User: An arginine juts from a helix rich in alanine and leucine at the site I want to bind, on a bacterial toxin 28 domain-containing protein from Bradymonadales.

The target: MSSPRGSPGVLVHNQCFPLSDRYSADNYLDKLDRSHLEAVARESRGEVVARRPDGQPFDHIQEVADARQGIGNTIRDVNARLACPGTSVDERAALEVALSRASSIRDNVDNYLRNSGALNSVLEKTR

My starting nanobody: DVQLVESGGGLVQPGGSLRLSCAASESFFSRNQAAWYRQGPGEQRELVAVIYGVLGTHYADSVKGRFTISRDNAKNMVYLLMSNLRPEDTAVYYCNRLSSTPWGQGTQVTVSS

Backbone model:
Amino acid sequence: MSSPRGSPGVLVHNQCFPLSDRYSADNYLDKLDRSHLEAVARESRGEVVARRPDGQPFDHIQEVADARQGIGNTIRDVNARLACPGTSVDERAALEVALSRASSIRDNVDNYLRNSGALNSVLEKTR
Amino acid sequence: DVQLVESGGGLVQPGGSLRLSCAASESFFSRNQAAWYRQGPGEQRELVAVIYGVLGTHYADSVKGRFTISRDNAKNMVYLLMSNLRPEDTAVYYCNRLSSTPWGQGTQVTVSS
Repeated sequence: MSSPRGSPGVLVHNQCFPLSDRYSADNYLDKLDRSHLEAVARESRGEVVARRPDGQPFDHIQEVADARQGIGNTIRDVNARLACPGTSVDERAALEVALSRASSIRDNVDNYLRNSGALNSVLEKTR
Repeated sequence: DVQLVESGGGLVQPGGSLRLSCAASESFFSRNQAAWYRQGPGEQRELVAVIYGVLGTHYADSVKGRFTISRDNAKNMVYLLMSNLRPEDTAVYYCNRLSSTPWGQGTQVTVSS
């Protein structure tokens, strides 16, 4: 378990990153709905669910993997902000609500993917 | 440079209502969270309300049930509807993202006792 230099929340720098610099949960939630997760499950079994205009199969597994990574980035950044000494009590309360909701979304996605046998396919795309 | 413009403040009697508005540079509030802060005389700036897009809203305990944060994504505007105002709500109100810079000039709300 390494402590990367320049990571958010490192006391040597004594600055905290803004929550909104690189991420918005809203950008990803359209891609984590039931229809997208169903497409992933079918693709993990070898089906071609849709095709791009050039005729190549559309990659819903990659699309959902990217969206899941976006939620993961949000969770990581919220946790870094919660570890920041400058974050006020009221800001901590707001961040904990965001953490709870983002975590619930990711857990629901992961449970669906696990139950459908597709979770490993998605995780392989995020590496 | 990001520009944040708060408006809608004024002098109001206790029990009154005001609606604050916040305009920002096009990209600042697009799909990100938005927040209202306030700073009373001699006090530190404190968080009042947050909206996280689809993740929902959060309010400071002192304003729950009285204040409502909202967004108009098409207009890139953020609002704070304040009802049942009290003298302790007297402050300069600022919009921003959580723990972000820069800050606008704010809008003064004064609740006369």

What happens with tryptophan in place of Val54 and isoleucine in place of Leu55, in the binder's CDR2 loop?

Reply: This candidate is predicted to bind worse than the start. Every structure and binding outcome here is computed, not measured. Neither design settles into a reliable pose, so contacts cannot explain the difference.

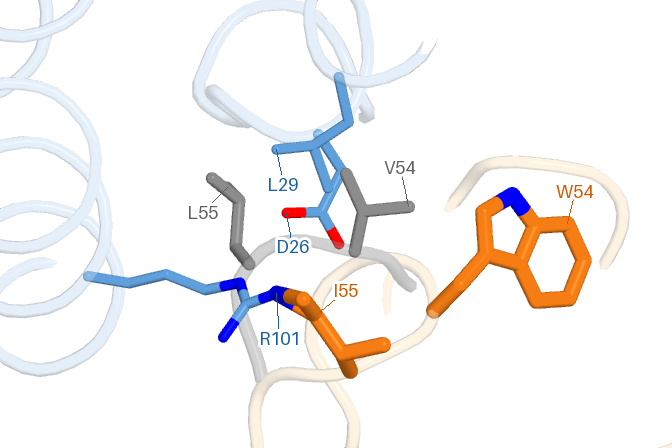
Trp54 and Ile55 near target Asp26, Leu29 and Arg101, with the old binder overlaid (old side chains gray, new orange, target blue). Here and below, any dashes link polar atoms that lie close in one sampled model; the text counts only contacts that most of the models share.

User: And glutamate in place of Tyr52 in CDR2, with threonine in place of Ser100 in CDR3?

Reply: It underperforms in silico, again with no placement firm enough to interpret.

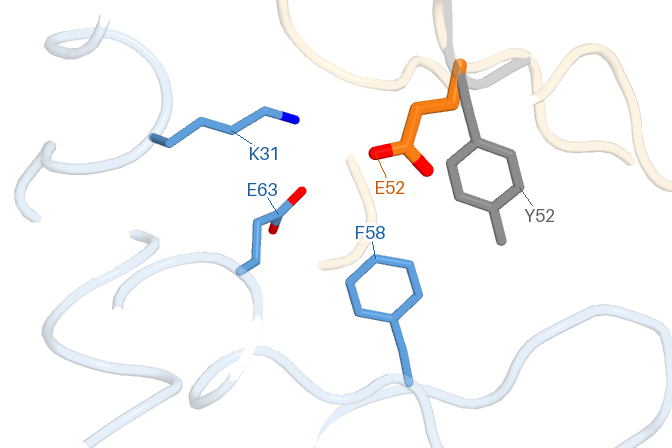
Glu52 near target Lys31, Phe58 and Glu63, old binder overlaid.

User: What about histidine in place of Arg31 and serine in place of Asn32 in CDR1, plus glutamate in place of Leu98 in CDR3?

Reply: That is a poorer predicted binder. Its pose is also uncertain, so the start remains the template, the design that mutations build on.

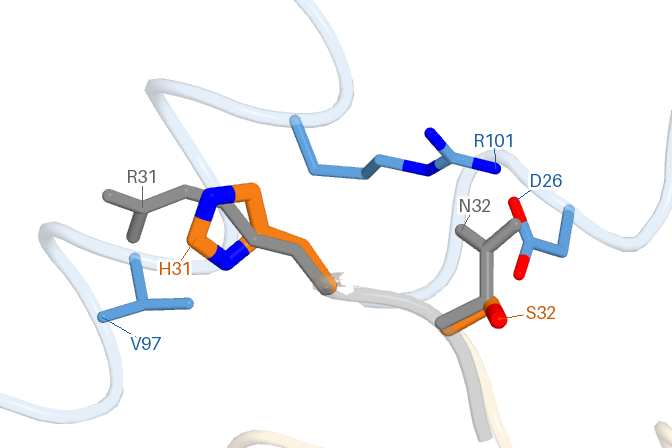
His31 and Ser32 near target Asp26, Val97 and Arg101, old binder overlaid.

User: Proline in place of Gln33 in CDR1, and phenylalanine in place of Tyr52?

Reply: This candidate outperforms the start in silico and becomes the template. A credible pose appears, with Phe52 against the target's helical Ala94, Leu95 and Ala98. A ring without a hydroxyl plausibly suits that nonpolar patch. Pro33 makes no consistent contact but might shape its loop, so either mutation could be responsible.

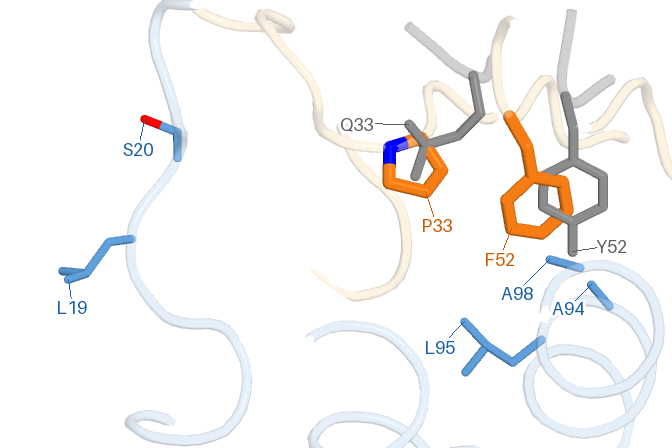
Phe52 and Pro33 with target Leu19, Ala94, Leu95 and Ala98.

User: Lysine in place of Arg31, and phenylalanine in place of Val54?

Reply: The pair is predicted to bind better, and both mutations carry forward. Where valine met target Asp26 and Leu29, Phe54 reaches a pocket of target Tyr23, Tyr28, Leu29, Ile71 and Ile105. Lys31 stays against target Asp21 and Ser24, adding backbone hydrogen bonds to the latter. Burying the ring probably helps, though its effect is not isolated.

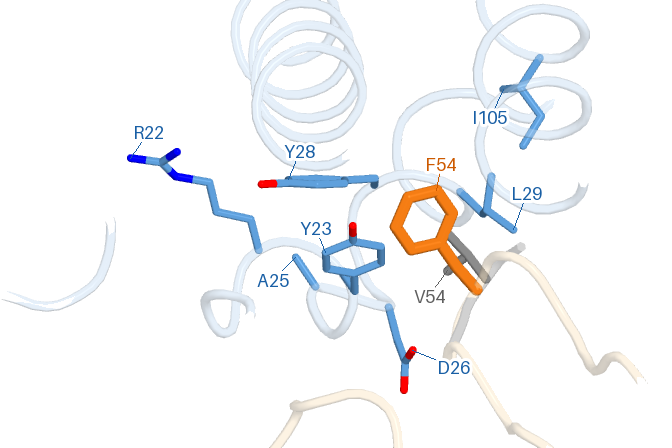
Phe54 among target Tyr23, Tyr28, Leu29 and Ile105.

User: Leucine in place of Val50 in CDR2, with tyrosine in place of Phe54?

Reply: Predicted binding is far worse. Position 50 only grazes target Ala94 either way, while Tyr54 keeps just Leu29 of the target pocket, and Phe52 loses target Ala94 and Leu95. The hydroxyl may be costly to bury.

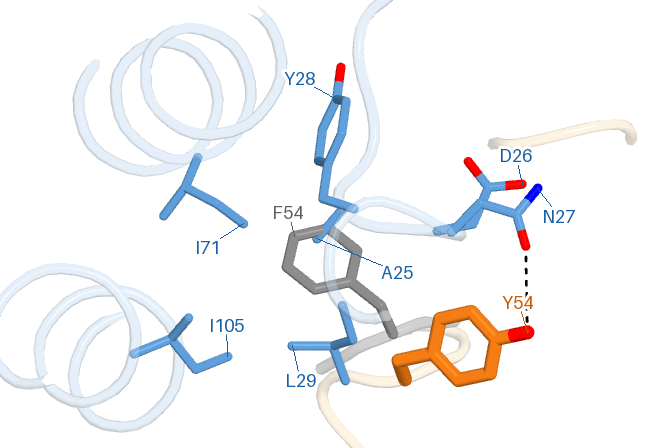
Tyr54 with target Tyr28, Leu29, Ile71 and Ile105.

User: How about leucine in place of Pro33, asparagine in place of Phe52 and phenylalanine in place of Leu98?

Reply: It underperforms badly in silico, with no dependable pose. In the template, Pro33 rests on target Leu19 and Tyr23, and Leu98 on target Glu91 and Leu95. Polar asparagine seems a poor substitute for Phe52 on the nonpolar helix, but any of the three could be at fault.

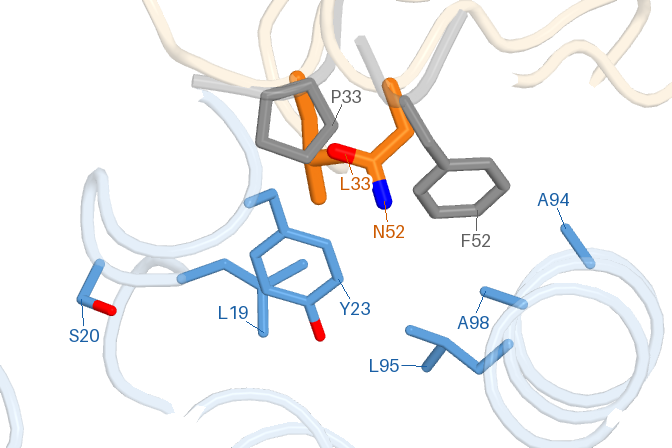
Asn52 and Leu33 laid onto the earlier pose, near target Leu19, Tyr23 and Leu95.

User: Tyrosine in place of Phe52, proline in place of Phe54 and tyrosine in place of His58, all in CDR2?

Reply: This is a poorer predicted binder. Tyr52 hydrogen-bonds to the backbone of target Ala94 but loses target Tyr23 and Leu95. Pro54 reaches only target Asp26 and Leu29. Tyr58 adds target Val97, apparently too little to offset the lost packing.

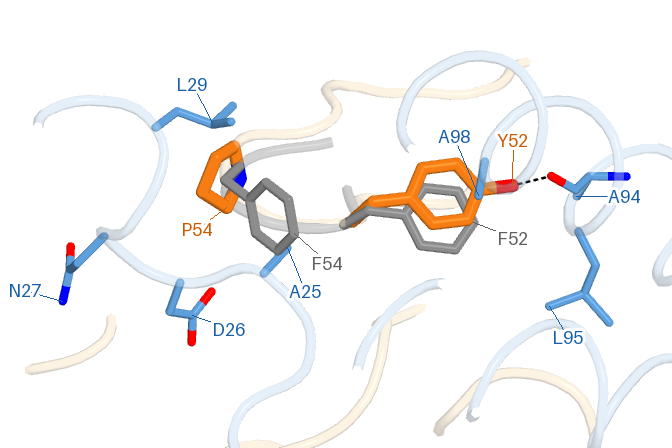
Pro54 and Tyr52 with target Asp26, Leu29, Ala94 and Ala98.

User: Leucine in place of Phe54, leucine in place of Ser99 and arginine in place of Ser100?

Reply: The candidate is predicted to bind much worse. The pose shifts, and Leu54 holds only target Leu29, suggesting that hydrophobicity alone is insufficient there. In CDR3, Leu99 trades hydrogen bonds with target Arg81 and Glu91 for packing, while Arg100 bonds to the backbone of target Leu19.

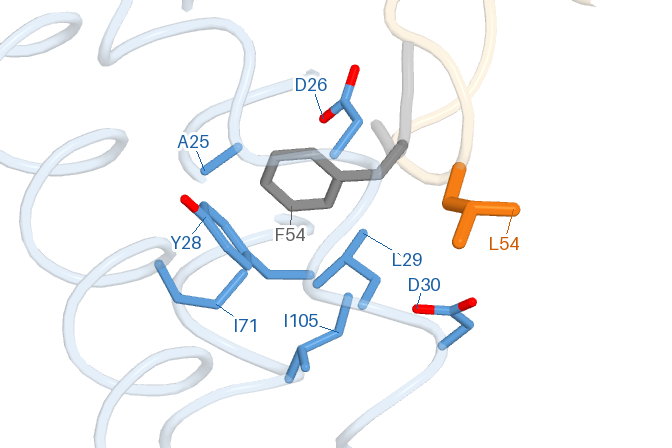
Leu54 with target Tyr28, Leu29, Ile71 and Ile105.

User: Tyrosine in place of Phe52 and of His58 again, now with valine in place of Phe54?

Reply: It underperforms the template by a wide margin in silico. Tyr52 again bonds to target Ala94 and loses Leu95. Val54 touches only target Ala25 and Leu29, and is probably too short to fill the pocket.

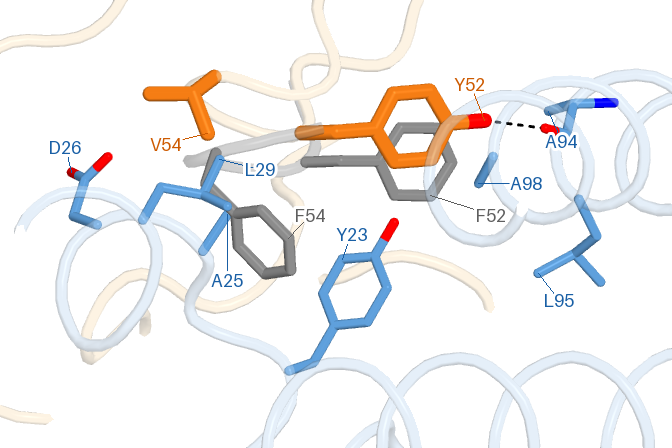
Val54 and Tyr52 with target Ala25, Leu29, Ala94 and Ala98.

User: What of tyrosine in place of both His58 and Leu98, with tryptophan in place of Ser99?

Reply: That makes a far poorer predicted binder, with no trustworthy pose. Two bulky rings may crowd the area where Ser99 bonds to target Arg81 and Glu91, though no contacts confirm it.

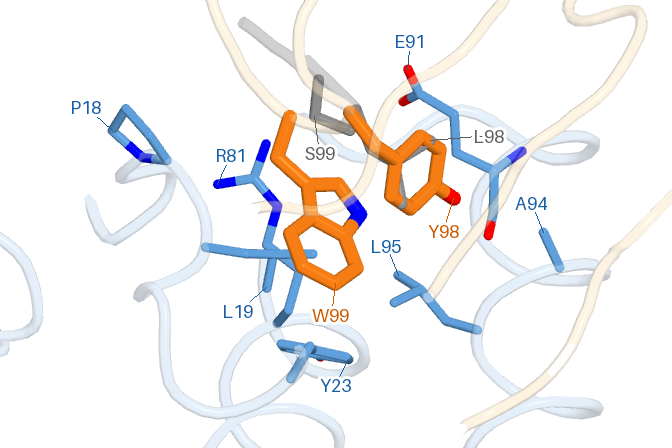
Trp99 and Tyr98 laid onto the earlier pose, near target Arg81, Glu91 and Leu95.

User: Alanine in place of Phe52, and methionine in place of Thr57 in CDR2?

Reply: It is predicted to bind far worse, and its placement becomes uncertain. Alanine presumably cannot cover the helix as the ring does. Thr57 bonds to target Arg101 through its backbone, so methionine's part is unclear.

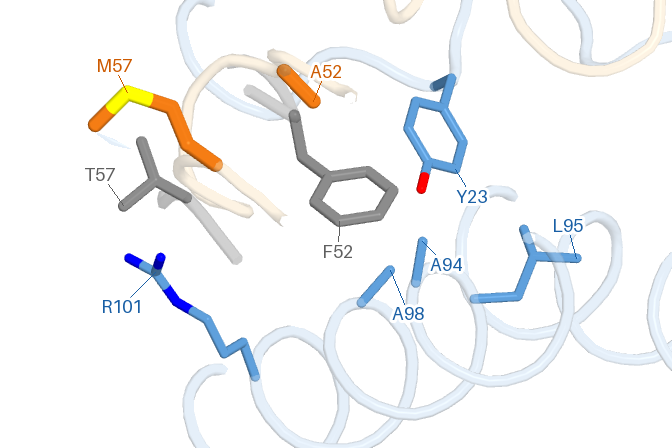
Ala52 and Met57 with target Ala94, Leu95, Ala98 and Arg101.

User: Leucine in place of Gly53, and glutamine in place of Phe54?

Reply: In silico this underperforms heavily and lacks a settled pose. Gly53 only brushes target Asp26, but its flexibility may matter to CDR2, and glutamine offers a polar amide to a largely nonpolar pocket.

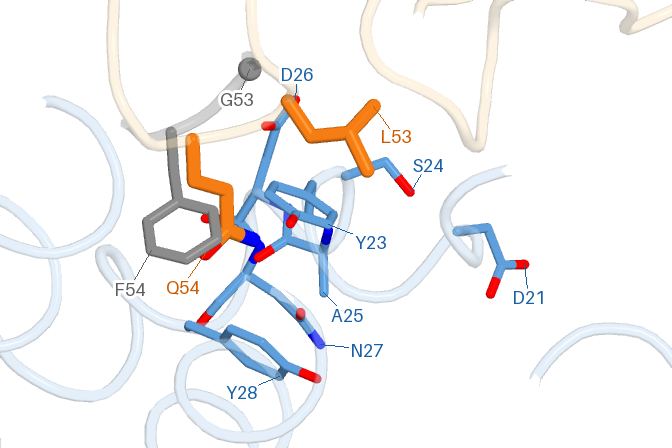
Gln54 and Leu53 laid onto the earlier pose, near target Tyr23, Asp26 and Tyr28.

User: Glutamine in place of Lys31, valine in place of Phe54 and tyrosine in place of Ser99?

Reply: The result is a much poorer predicted binder. Gln31 loses the hydrogen bonds to target Ser24, and Val54 stays at the pocket's rim, on target Ala25, Asp26 and Leu29. Tyr99 gains packing on target Thr87 and Leu95, which seemingly cannot compensate.

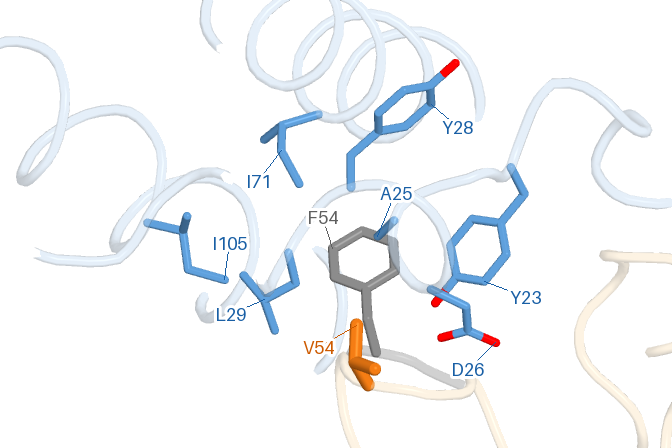
Val54 with target Ala25, Asp26, Leu29 and Ile71.

User: Lysine in place of Asn32, isoleucine in place of His58 and glutamine in place of Ser99?

Reply: This candidate outperforms the template in silico and replaces it. Where Asn32 made only glancing contacts, Lys32 forms a salt bridge with target Asp21. Ile58 extends from target Ala94 to Val97 and Ala98, and Gln99 hydrogen-bonds to target Arg81 and Thr87. Each looks well matched, but none can be credited alone. Other contacts rearrange: Phe52 leaves target Tyr23 and Ala94 and now meets Val78.

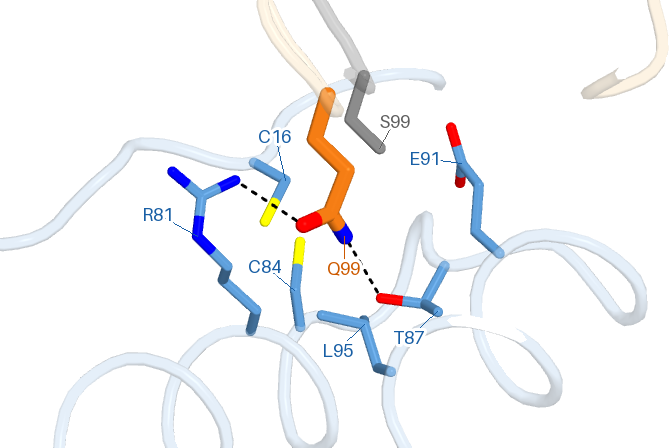
Gln99 with target Arg81, Cys84, Thr87 and Glu91.

User: Tyrosine in place of Phe52, and leucine in place of Ile58?

Reply: Predicted binding is much worse, and no reliable pose remains. The template's two residues cover target Val78, Ala94, Leu95, Val97 and Ala98. That surface may tolerate an added hydroxyl or altered branching poorly.

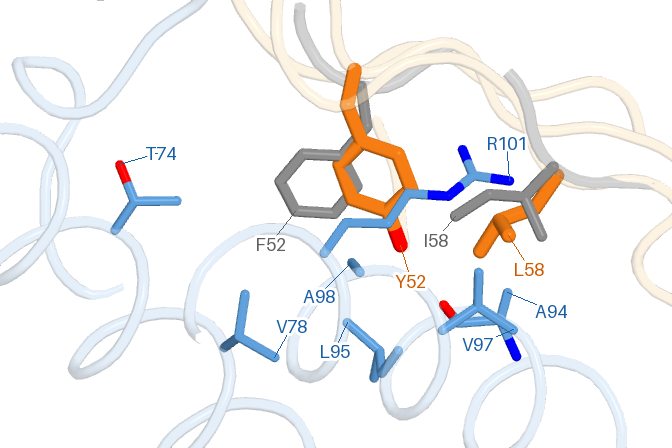
Leu58 and Tyr52 laid onto the earlier pose, near target Val78, Leu95 and Val97.

User: Isoleucine in place of Lys31, and glutamate in place of Leu98?

Reply: It underperforms sharply in silico and cannot be placed with confidence. Isoleucine cannot keep the salt bridge that Lys31 now makes with target Asp26. Leu98 bonds to target Arg81 through its backbone, and a glutamate there might be repelled by target Glu91.

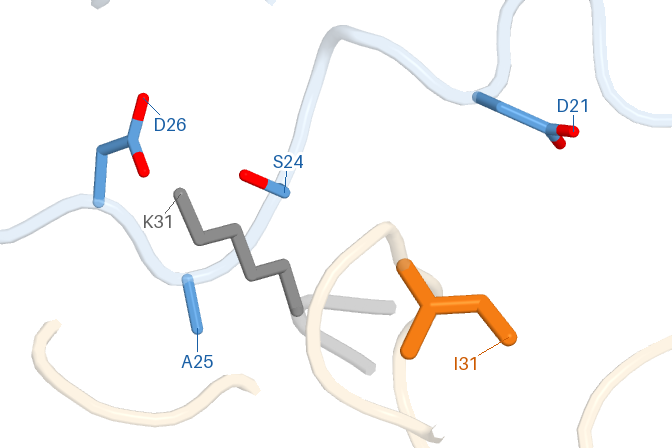
Ile31 laid onto the earlier pose, near target Ala25 and Asp26.

User: Tryptophan in place of both Phe54 and Ile58?

Reply: This is predicted to bind about equally well, so the template stays. Trp54 keeps target Tyr28, Leu29, Ile71, Thr74 and Ile105 and adds Tyr23. Trp58 gains target Asp90 and Ala93 but loses Ala98. Larger rings appear to fit, yet their extra contacts bring no clear gain.

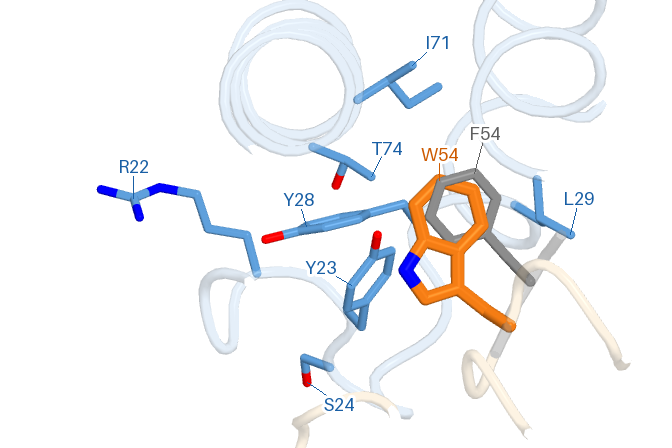
Trp54 among target Tyr23, Tyr28, Leu29, Ile71 and Thr74.

User: Valine in place of both Lys31 and Leu55?

Reply: That is a far poorer predicted binder. Val31 touches target Asp26 without a salt bridge and loses the backbone bond to target Ala25. Val55 still meets target Arg101 but gives up leucine's backbone bond to it, along with packing on target Ala98 and Ala102. Lost charge and shorter reach may both contribute.

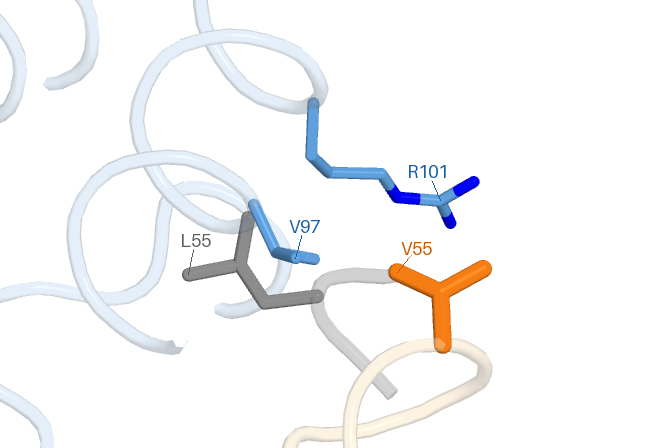
Val55 near target Val97 and Arg101, old binder overlaid.

User: Which design comes out best, and what does this target want?

Reply: The best carries Lys31, Lys32, Pro33, Phe52, Phe54, Ile58 and Gln99. It is predicted to bind far better than the start, with moderate confidence in its interface.

Its sequence: DVQLVESGGGLVQPGGSLRLSCAASESFFSKKPAAWYRQGPGEQRELVAVIFGFLGTIYADSVKGRFTISRDNAKNMVYLLMSNLRPEDTAVYYCNRLQSTPWGQGTQVTVSS

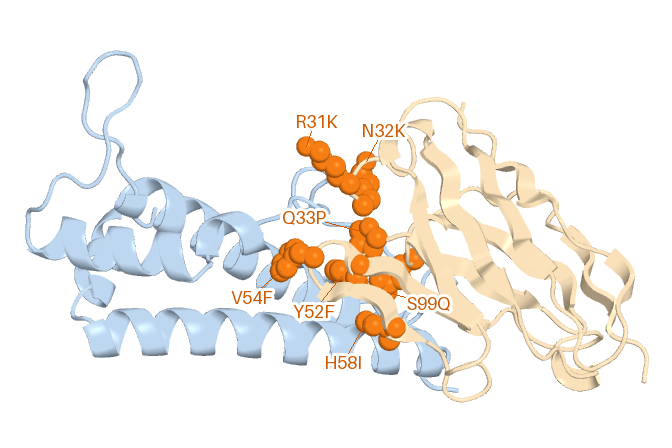
The final complex, target pale blue and binder pale orange, with mutated side chains as orange spheres.

The predictions favor a hydrophobic CDR2. Position 54 suits phenylalanine or tryptophan, reaching target Tyr28, Leu29, Ile71 and Ile105, while Phe52, Leu55 and Ile58 cover the target helix from Ala94 to Ala102.

Around that core they favor polar partners: lysines at 31 and 32 for target Asp26 and Asp21, glutamine at 99 for target Arg81 and Thr87, and backbone bonds from 55 and 57 to target Arg101. In the binder's framework, Tyr37 and Leu47 meet target Glu91, while Glu46 sits near the like-charged target Asp90, a possible weakness left untested.

They disfavor small, aliphatic or polar residues at 54, including tyrosine, as well as replacing Phe52, removing the charge at 31, shortening 55, and putting rings or glutamate at 98 or bulky hydrophobes at 99. Because every candidate combines mutations, each of these preferences is an inference.